Mutating a nanobody against PqqD

The target was the pyrroloquinoline quinone biosynthesis peptide chaperone PqqD from Actinomycetes.

Target sequence: MERPVLGRGVRLIYDKTRQTHVVLHPEGVLVPNRTAVSVLELCDGVTTVPGIAEALGATYAGVREEEVGAVLARLAENGVVRWT

Starting nanobody, numbered sequentially along the chain: QVQLQESGGGLVQAGGSLRLSCAASGTILSLWTVGWYRQAPGKERELVAGIYPSGVTRYADSVKSRFTISRDNAKNTVYLQMNSLKPEDTAVYYCAAKENPSSPRTYWGQGTQVTVSS

The predicted pose of the binder on its target:
């Protein structure tokens, strides 16, 4: 199983002015939605996609591994996440 | 200057309970990823439980349903409630915090000893 990590030069930080987390990457700043933030928090290079879905499912209803995978795939296409 | 201070360790009989506390200064723990780790003699340090800014929690398989991580934002403190303790839970327990998943810096507390007697 693949283990996602933040892309090279990518950071997830809390922005006090916006009162939300933002993604800093070499091309600029993105403001992710709450679902993306929750997924990105778990992109530590050691947690598998099923593990991320399990952790999210413990807190949120209706979490499916395939939907988490789709979010991660889109994030990877944009260079926000990479696979290890 | 981020500092973490663990407390609440001690000697307890098997089947008993303890609550560990991790109080922080120099940061707001609810905005950081916080974990409890443990290290038994001769073993590598392992993650026991984690809590993320979103409130998502996770646990090692060996402690699921017995341990609960929580936080009290007003006290800037993260807790580990440990129930149904077993001798194999004996270890030094560490609080660790990092600003985000890619942060190069993890801040560690000094550790608190938990000893579970049979």
């Amino acid at each position: 199983m693949e283990r996602p990590v933040l892309g090279r030069g990518v950071r997830l930080i809390y922005d006090k002015t916006r009162q939300t987390h933002v993604v800093l990457h070499p091309e600029g700043v993105l403001v992710p939605n709450r679902t993306a933030v929750s997924v990105l928090e778990l992109c530590d290079g050691v947690t598998t996609v099923p593990g991320i879905a399990e952790a999210l499912g413990a807190t949120y209803a209706g979490v499916r591994e395939e939907e988490v995978g789709a979010v991660l795939a889109r994030l990877a296409e944009n260079g926000v996440v990479r696979w290890t | 200057q981020v500092q973490l201070q663990e407390s609440g360790g001690g000697l307890v009989q098997a089947g008993g309970s303890l609550r560990l506390s991790c109080a922080a200064s120099g940061t707001i723990l609810s905005l950081w990823t916080v974990g409890w780790y443990r290290q038994a003699p001769g073993k590598e340090r392992e993650l026991v439980a984690g809590i993320y800014p979103s409130g998502v929690t996770r646990y090692a398989d060996s402690v699921k349903s017995r341990f609960t991580i929580s936080r009290d934002n007003a006290k800037n403190t993260v807790y580990l409630q440990m129930n149904s303790l077993k001798p194999e839970d004996t270890a030094v327990y560490y609080c660790a915090a990092k600003e985000n998943p890619s942060s190069p810096r993890t801040y560690w507390g000094q550790g608190t000893q938990v000893t579970v007697s049979s």

All structures and binding effects here were computed rather than measured, and may be mistaken.

The first mutant carried P101L in the nanobody's CDR3, and the predicted effect was negative. The proline had rested against the target's L6, on a strand, and against E41, C43 and D44, where a helix runs into a loop. With leucine, the nanobody could not be placed reliably, perhaps because the longer side chain was too much for that space.

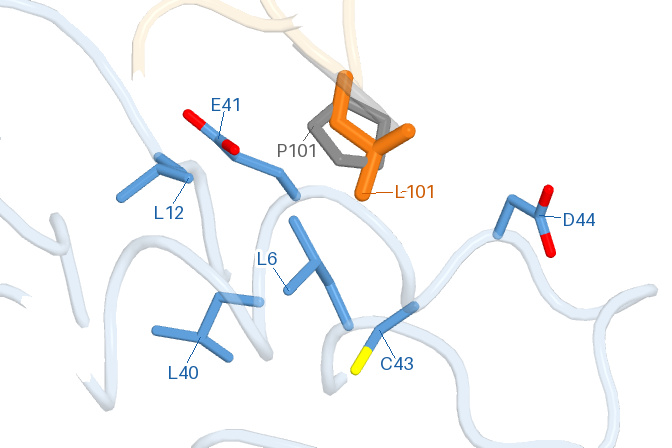
P101L near the target's L6, E41, C43 and D44, with the old side chain gray, the new one orange and target residues blue. In every panel, a dashed line is a polar contact in that particular model; the text counts only contacts that most of the models share.

P53A with S54R, both in CDR2, was inferior to the starting design by the score. P53 had touched the target's H21 and E41, while S54 had hydrogen-bonded to E41 through both backbone and side chain. An arginine might seem a natural partner for that glutamate, but the mutant's binding mode was uncertain, and neither mutation could be blamed separately.

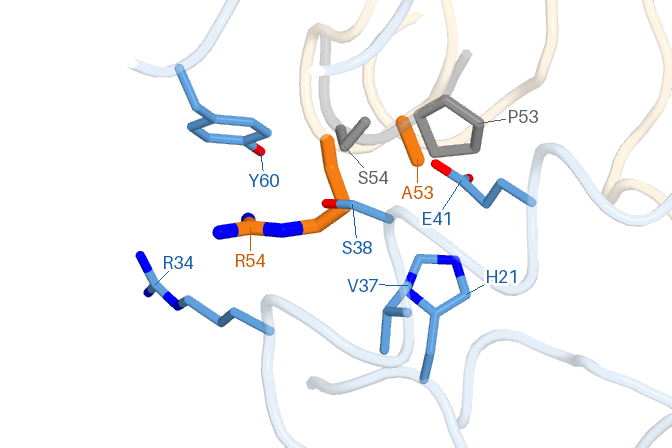
P53A and S54R with the target's H21, S38 and E41.

The modelled interface also deteriorated with V56M in CDR2 and S102D in CDR3. V56 had sat against the target's A55, T59 and Y60, and S102 against its L6. No dependable placement emerged. A long methionine may have fitted the first site poorly, or a charge may have been unwelcome beside the target's leucine.

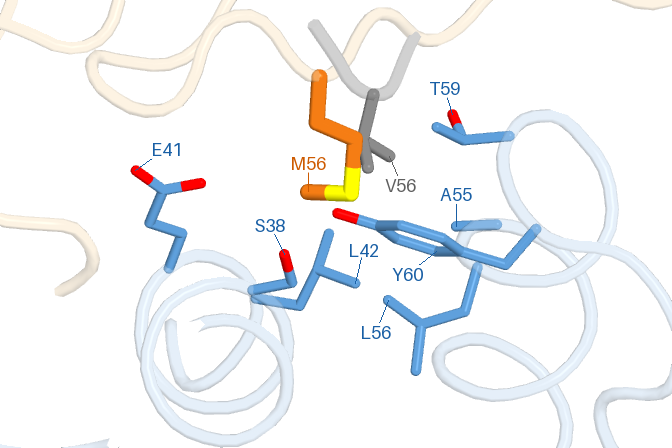
V56M with the target's A55, L56, T59 and Y60.

P101V had a large positive predicted effect and became the best design so far. Valine met the same target residues as proline, L6, E41, C43 and D44, while the nanobody's S102 eased away from L6. The gain therefore did not come from new partners. Given the leucine result, I would infer that a compact, branched side chain filled this spot more snugly, though removing the proline ring may also have let the loop settle.

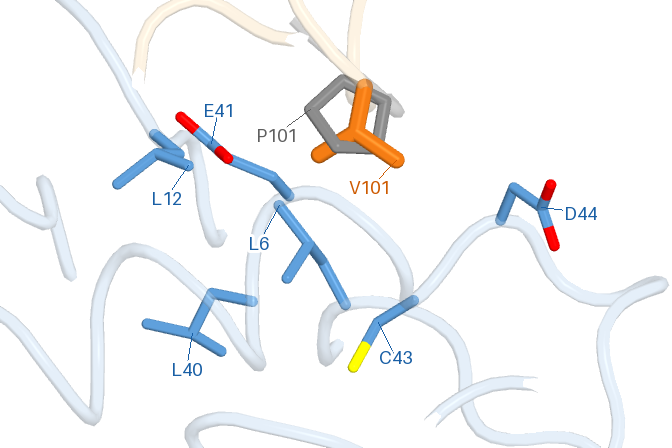
P101V with the target's L6, E41, C43 and D44.

Against this new design, V56F with V101G was far inferior by the score. V56 had been touching the target's A55, L56, T59 and Y60, and V101 had occupied the site by L6. The mutant had no trustworthy docking position. Glycine presumably left that site empty and loosened CDR3, but the bulky phenylalanine could have contributed too.

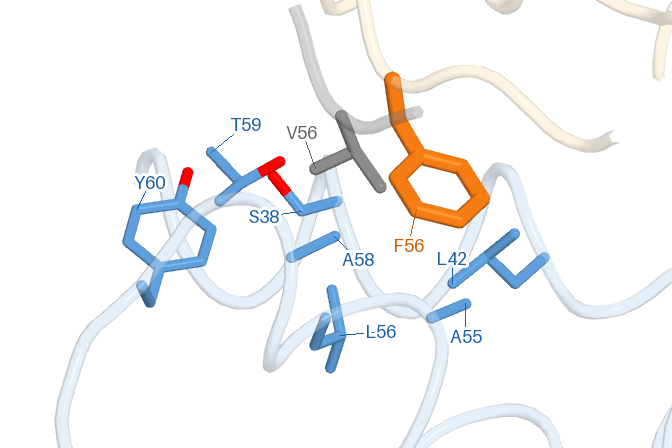
V56F with the target's A55, L56, T59 and Y60.

P104R, further along CDR3, was essentially neutral by the score and was not kept. Neither proline nor arginine made a lasting contact with the target, which probably explains why so different a side chain mattered so little.

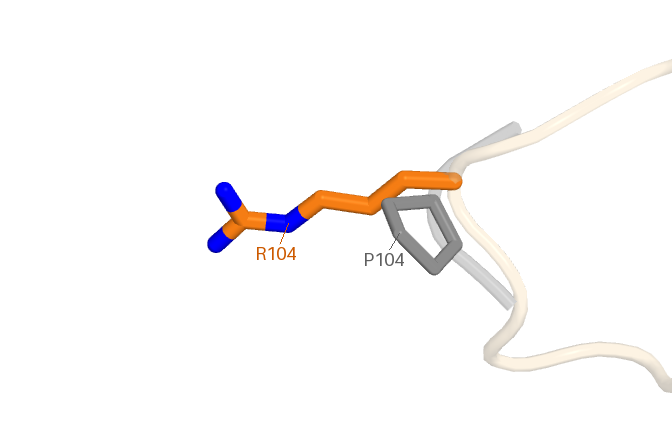
P104R, with no target residue near enough to be drawn.

With N100D in CDR3, the modelled interface deteriorated sharply. The asparagine had lain against the target's strand residue L12 and hydrogen-bonded to its backbone. Aspartate kept both interactions and added a salt bridge to the target's R11, as did the nanobody's E99. These contacts do not explain the loss. One possibility is that shedding water from a carboxylate so close to a leucine cost more than the salt bridges returned.

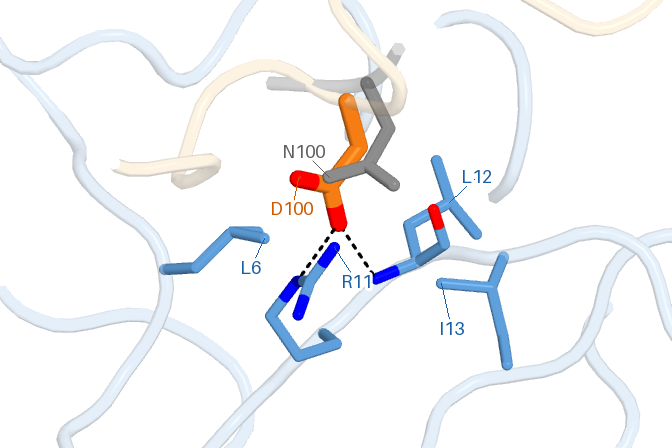
N100D with the target's R11, L12 and I13.

Pairing N100D with Y52G in CDR2 also had a strongly negative predicted effect. Y52 had covered E41 and L42 on the target's helix, and glycine removed that whole aromatic surface. The complex could no longer be modelled with confidence, although N100D had been costly enough alone that the glycine's share remained unclear.

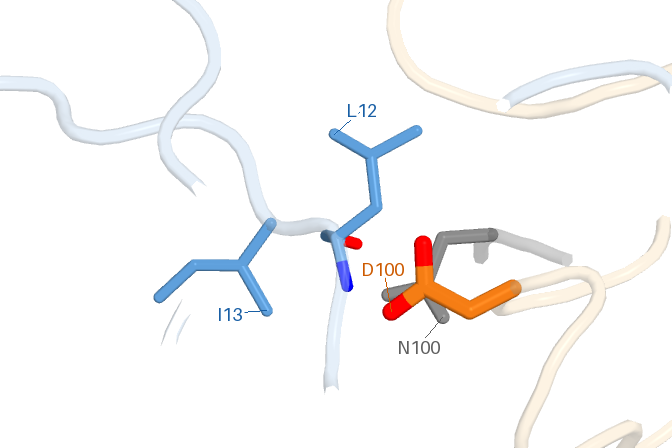
N100D beside the target's L12 and I13, with the mutant laid onto the earlier design's pose.

S30R in CDR1 with T57K in CDR2 was superior by the score, and both mutations were carried forward. Position 30 had no steady target contact before or after. Position 57 kept its hydrogen bond to the target's T59, made through the nanobody's backbone and so open to various side chains, while V56 lost touch with the target's A55 and T59. No new contact accounted for the gain, and neither mutation could be credited alone.

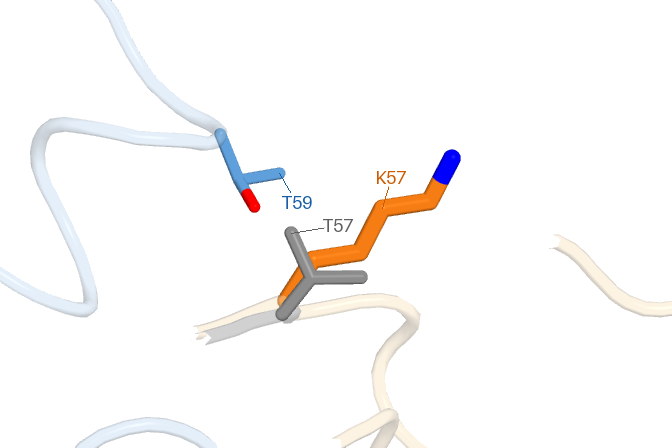
T57K with the target's T59.

The predicted effect of Y52K with K57I was strongly negative. Lysine replaced the ring that lay over the target's E41 and L42, and isoleucine went in at the backbone link to its T59. The resulting arrangement was too uncertain to read. Lysine could in principle pair with E41, but it probably made a poor substitute for a broad, flat side chain.

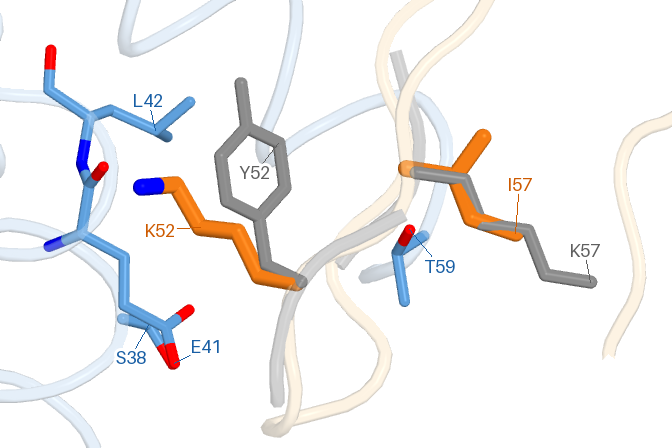
Y52K and K57I with the target's E41, L42 and T59, the mutant laid onto the earlier design's pose.

G55Y in CDR2 together with N100I fell far below the best design so far by the score. G55 had only grazed the target's T59, and N100 had rested on its L12. No reliable binding mode was found. Tyrosine may have crowded a turn that suited glycine, or isoleucine may have been a poor replacement for a neutral, polar amide.

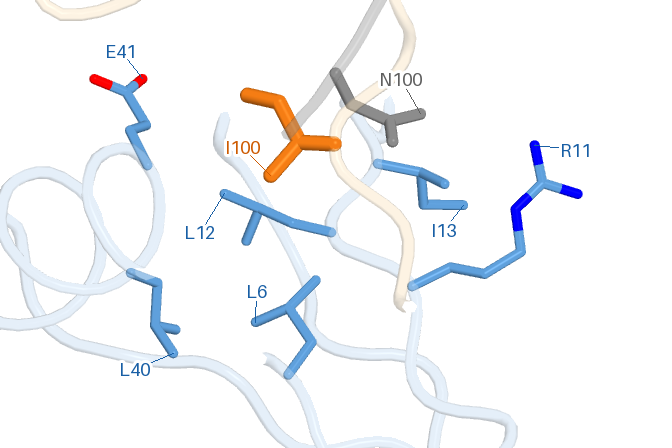
N100I with the target's L6, R11, L12 and I13.

Y52V with S54V made the modelled interface deteriorate greatly. V52 still reached the target's E41 but no longer L42. V54 lay against the target's S38 and E41 and kept the backbone hydrogen bond to E41, but had no hydroxyl for the side-chain bond. The nanobody's P53 gained contact with E41, while K57 lost its bond to the target's T59. The added nonpolar contacts apparently could not make up for these losses.

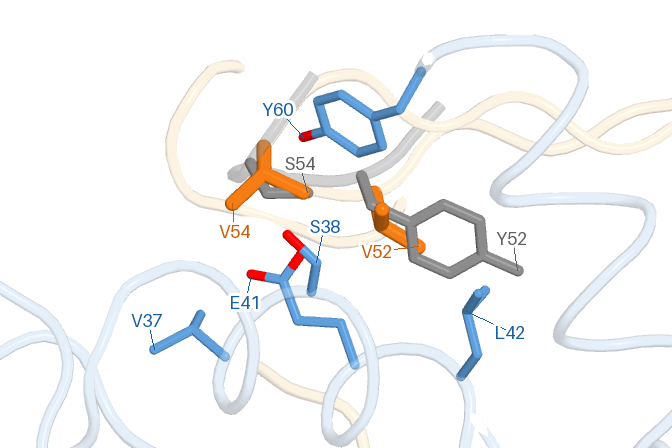
Y52V and S54V with the target's S38, E41 and L42.

S54A with K57R was inferior by the score. R57 preserved the backbone bond to the target's T59, and the nanobody's P53 again came against the target's E41. Alanine held on to E41 through its backbone but gave up the serine's side-chain hydrogen bond. The missing hydroxyl, a good donor to a carboxylate, was the likelier cause, though it was not tested alone.

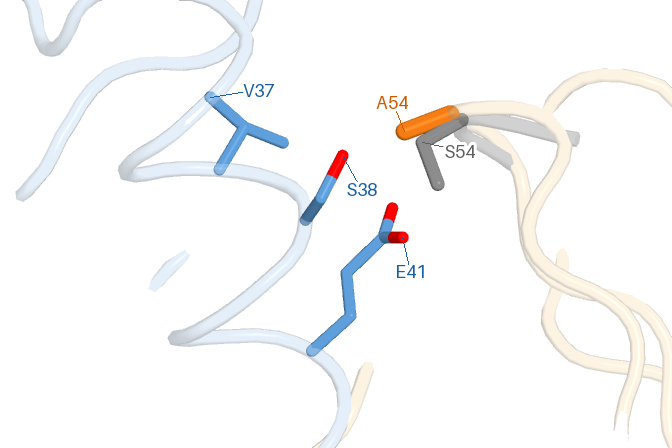
S54A with the target's V37, S38 and E41.

For Y52R with P53E, the predicted effect was heavily negative. Y52 had been in contact with the target's E41 and L42, and P53 with its H21, but the mutant could not be positioned with any certainty. Two flexible, charged residues had replaced two rings, and the new glutamate may also have been repelled by the target's E41.

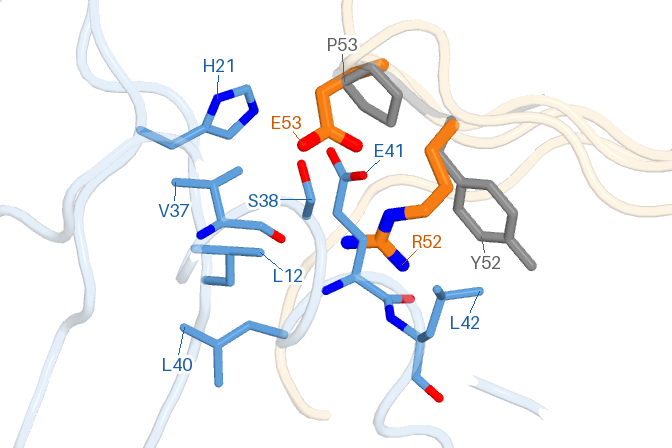
Y52R and P53E with the target's H21, E41 and L42, the mutant laid onto the earlier design's pose.

N100D was tried again, now alongside the retained R30 and K57, and was far inferior by the score. This time it traded the asparagine's contact with the target's L12 for a salt bridge to R11. Since aspartate had also fared badly when the L12 contact survived, the charge itself seemed the more likely problem.

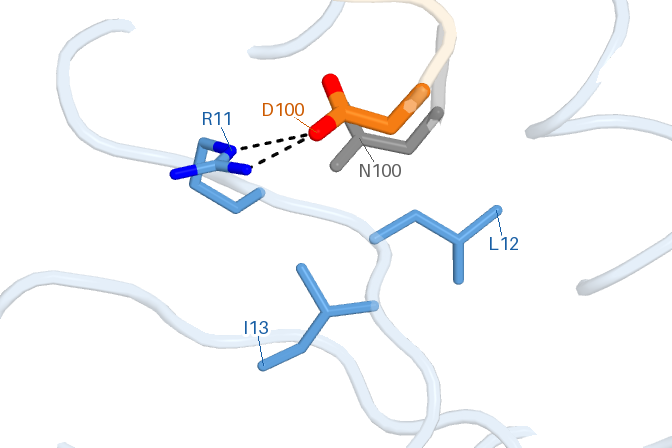
N100D with the target's R11, L12 and I13.

The modelled interface deteriorated markedly with S102Y. The serine had just brushed the target's L6, V10, R11 and L12. Tyrosine lay against the target's V5, L6 and C43 and hydrogen-bonded to the backbones of L6 and C43, but the nanobody's V101 lost its own contact with L6. The ring may thus have made its contacts at the expense of the valine's more valuable fit.

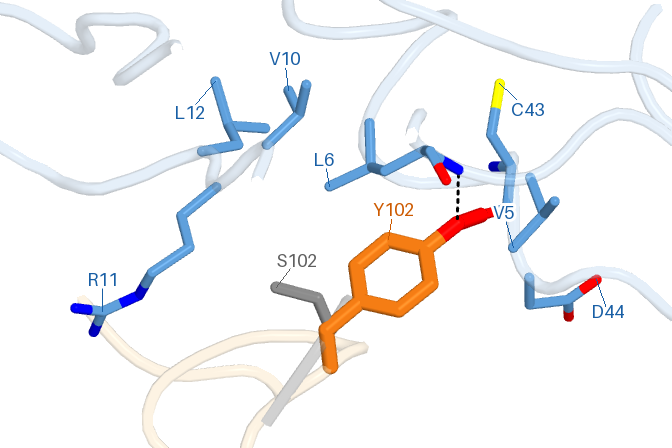
S102Y with the target's V5, L6 and C43.

T33I in CDR1 with K57R had a positive predicted effect, and this mutant became the best design so far. Threonine had made no consistent contact, whereas isoleucine lightly touched the target's E41. R57 maintained the backbone bond to the target's T59. So faint a new contact hardly explained the gain, and the credit could not be divided, but the result fitted the idea that S54A had been the liability in the earlier pairing with K57R.

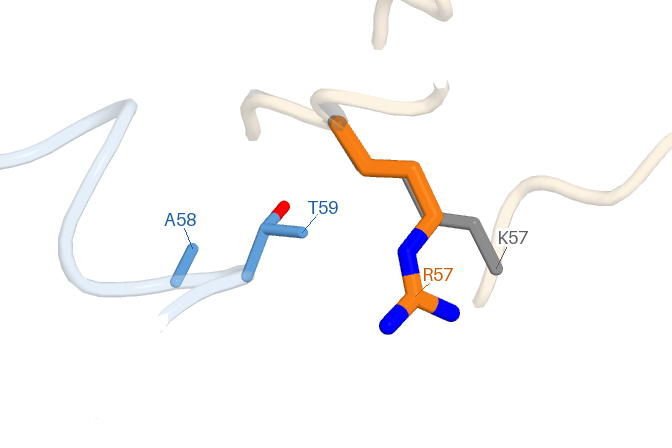
K57R with the target's A58 and T59.

I33V with R58N in CDR2 was much inferior by the score. Valine lost the light touch on the target's E41. Asparagine stayed against the target's A55 but lacked the arginine's hydrogen bond to T47, in a target loop. The arginine's reach probably mattered, although both side chains were shortened at once.

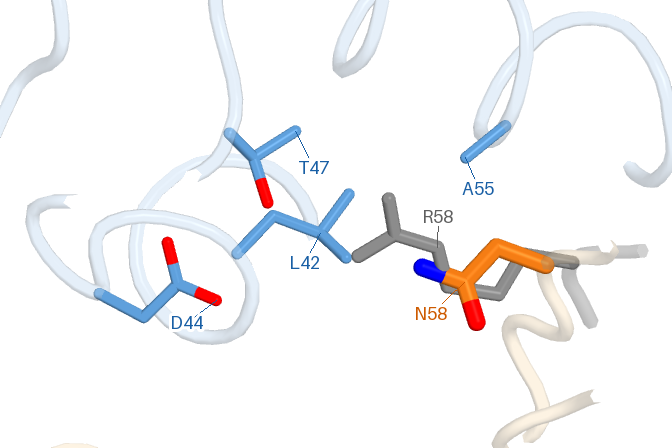
R58N with the target's D44, T47 and A55.

S54G with G55R had a large negative predicted effect. It removed the hydroxyl that bonded to the target's E41 and put a long, charged side chain where glycine had skimmed its T59. The mutant's placement was unreliable, and either the lost bond or a disturbed CDR2 turn could have been responsible.

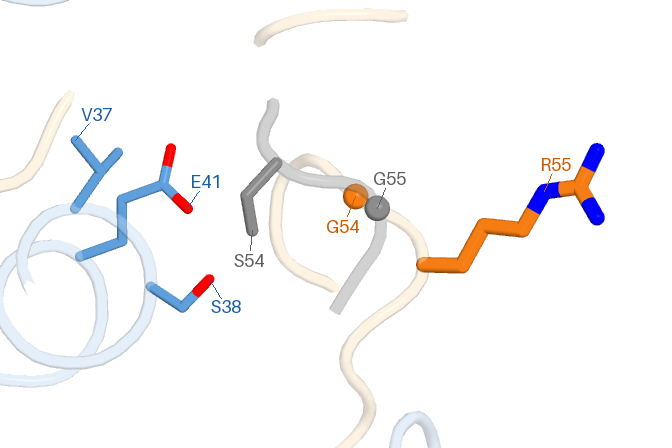
S54G and G55R with the target's V37, S38 and E41.

The best design overall carried S30R, T33I, T57R and P101V. It was far superior to the start by the score, and its interface was modelled with confidence.

Final nanobody: QVQLQESGGGLVQAGGSLRLSCAASGTILRLWIVGWYRQAPGKERELVAGIYPSGVRRYADSVKSRFTISRDNAKNTVYLQMNSLKPEDTAVYYCAAKENVSSPRTYWGQGTQVTVSS

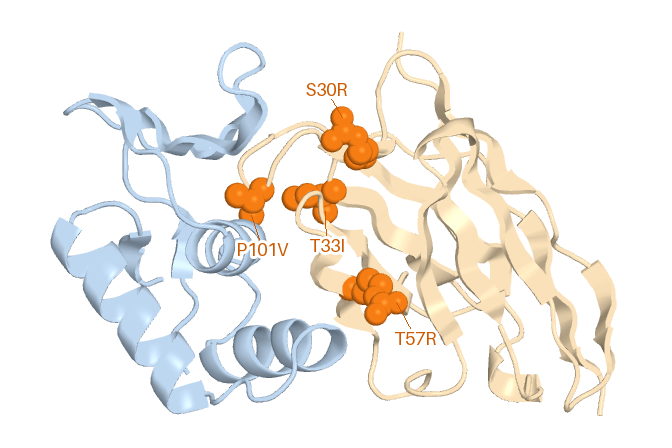
The whole final complex, with the target pale blue, the nanobody pale orange and the side chains that differ from the start as orange spheres.

For this target, the predictions favored a binder gathered around the helix bearing E41. The clearest preference was a compact, branched valine at nanobody position 101, against the target's L6, E41, C43 and D44. In CDR2 they favored keeping the aromatic Y52 over the target's E41 and L42, the small hydrogen-bonding S54 on E41, V56 against L56 and Y60, and the long R58 reaching T47, although these positions were only changed in pairs. Position 57 bonded to the target's T59 through its backbone, whether threonine, lysine or arginine. At the edges, the nanobody's L31 met the target's Y14, and its K64 formed a salt bridge with the target's E54, which also had the like-charged nanobody residue D61 nearby.

The predictions argued against leucine at nanobody position 101, aspartate in place of the neutral N100, and a large ring in place of the small S102. Less directly, they argued for leaving P53 and G55 alone. Extra salt bridges and hydrogen bonds were no guarantee of better predicted binding, and preserving a close fit appeared to count for more.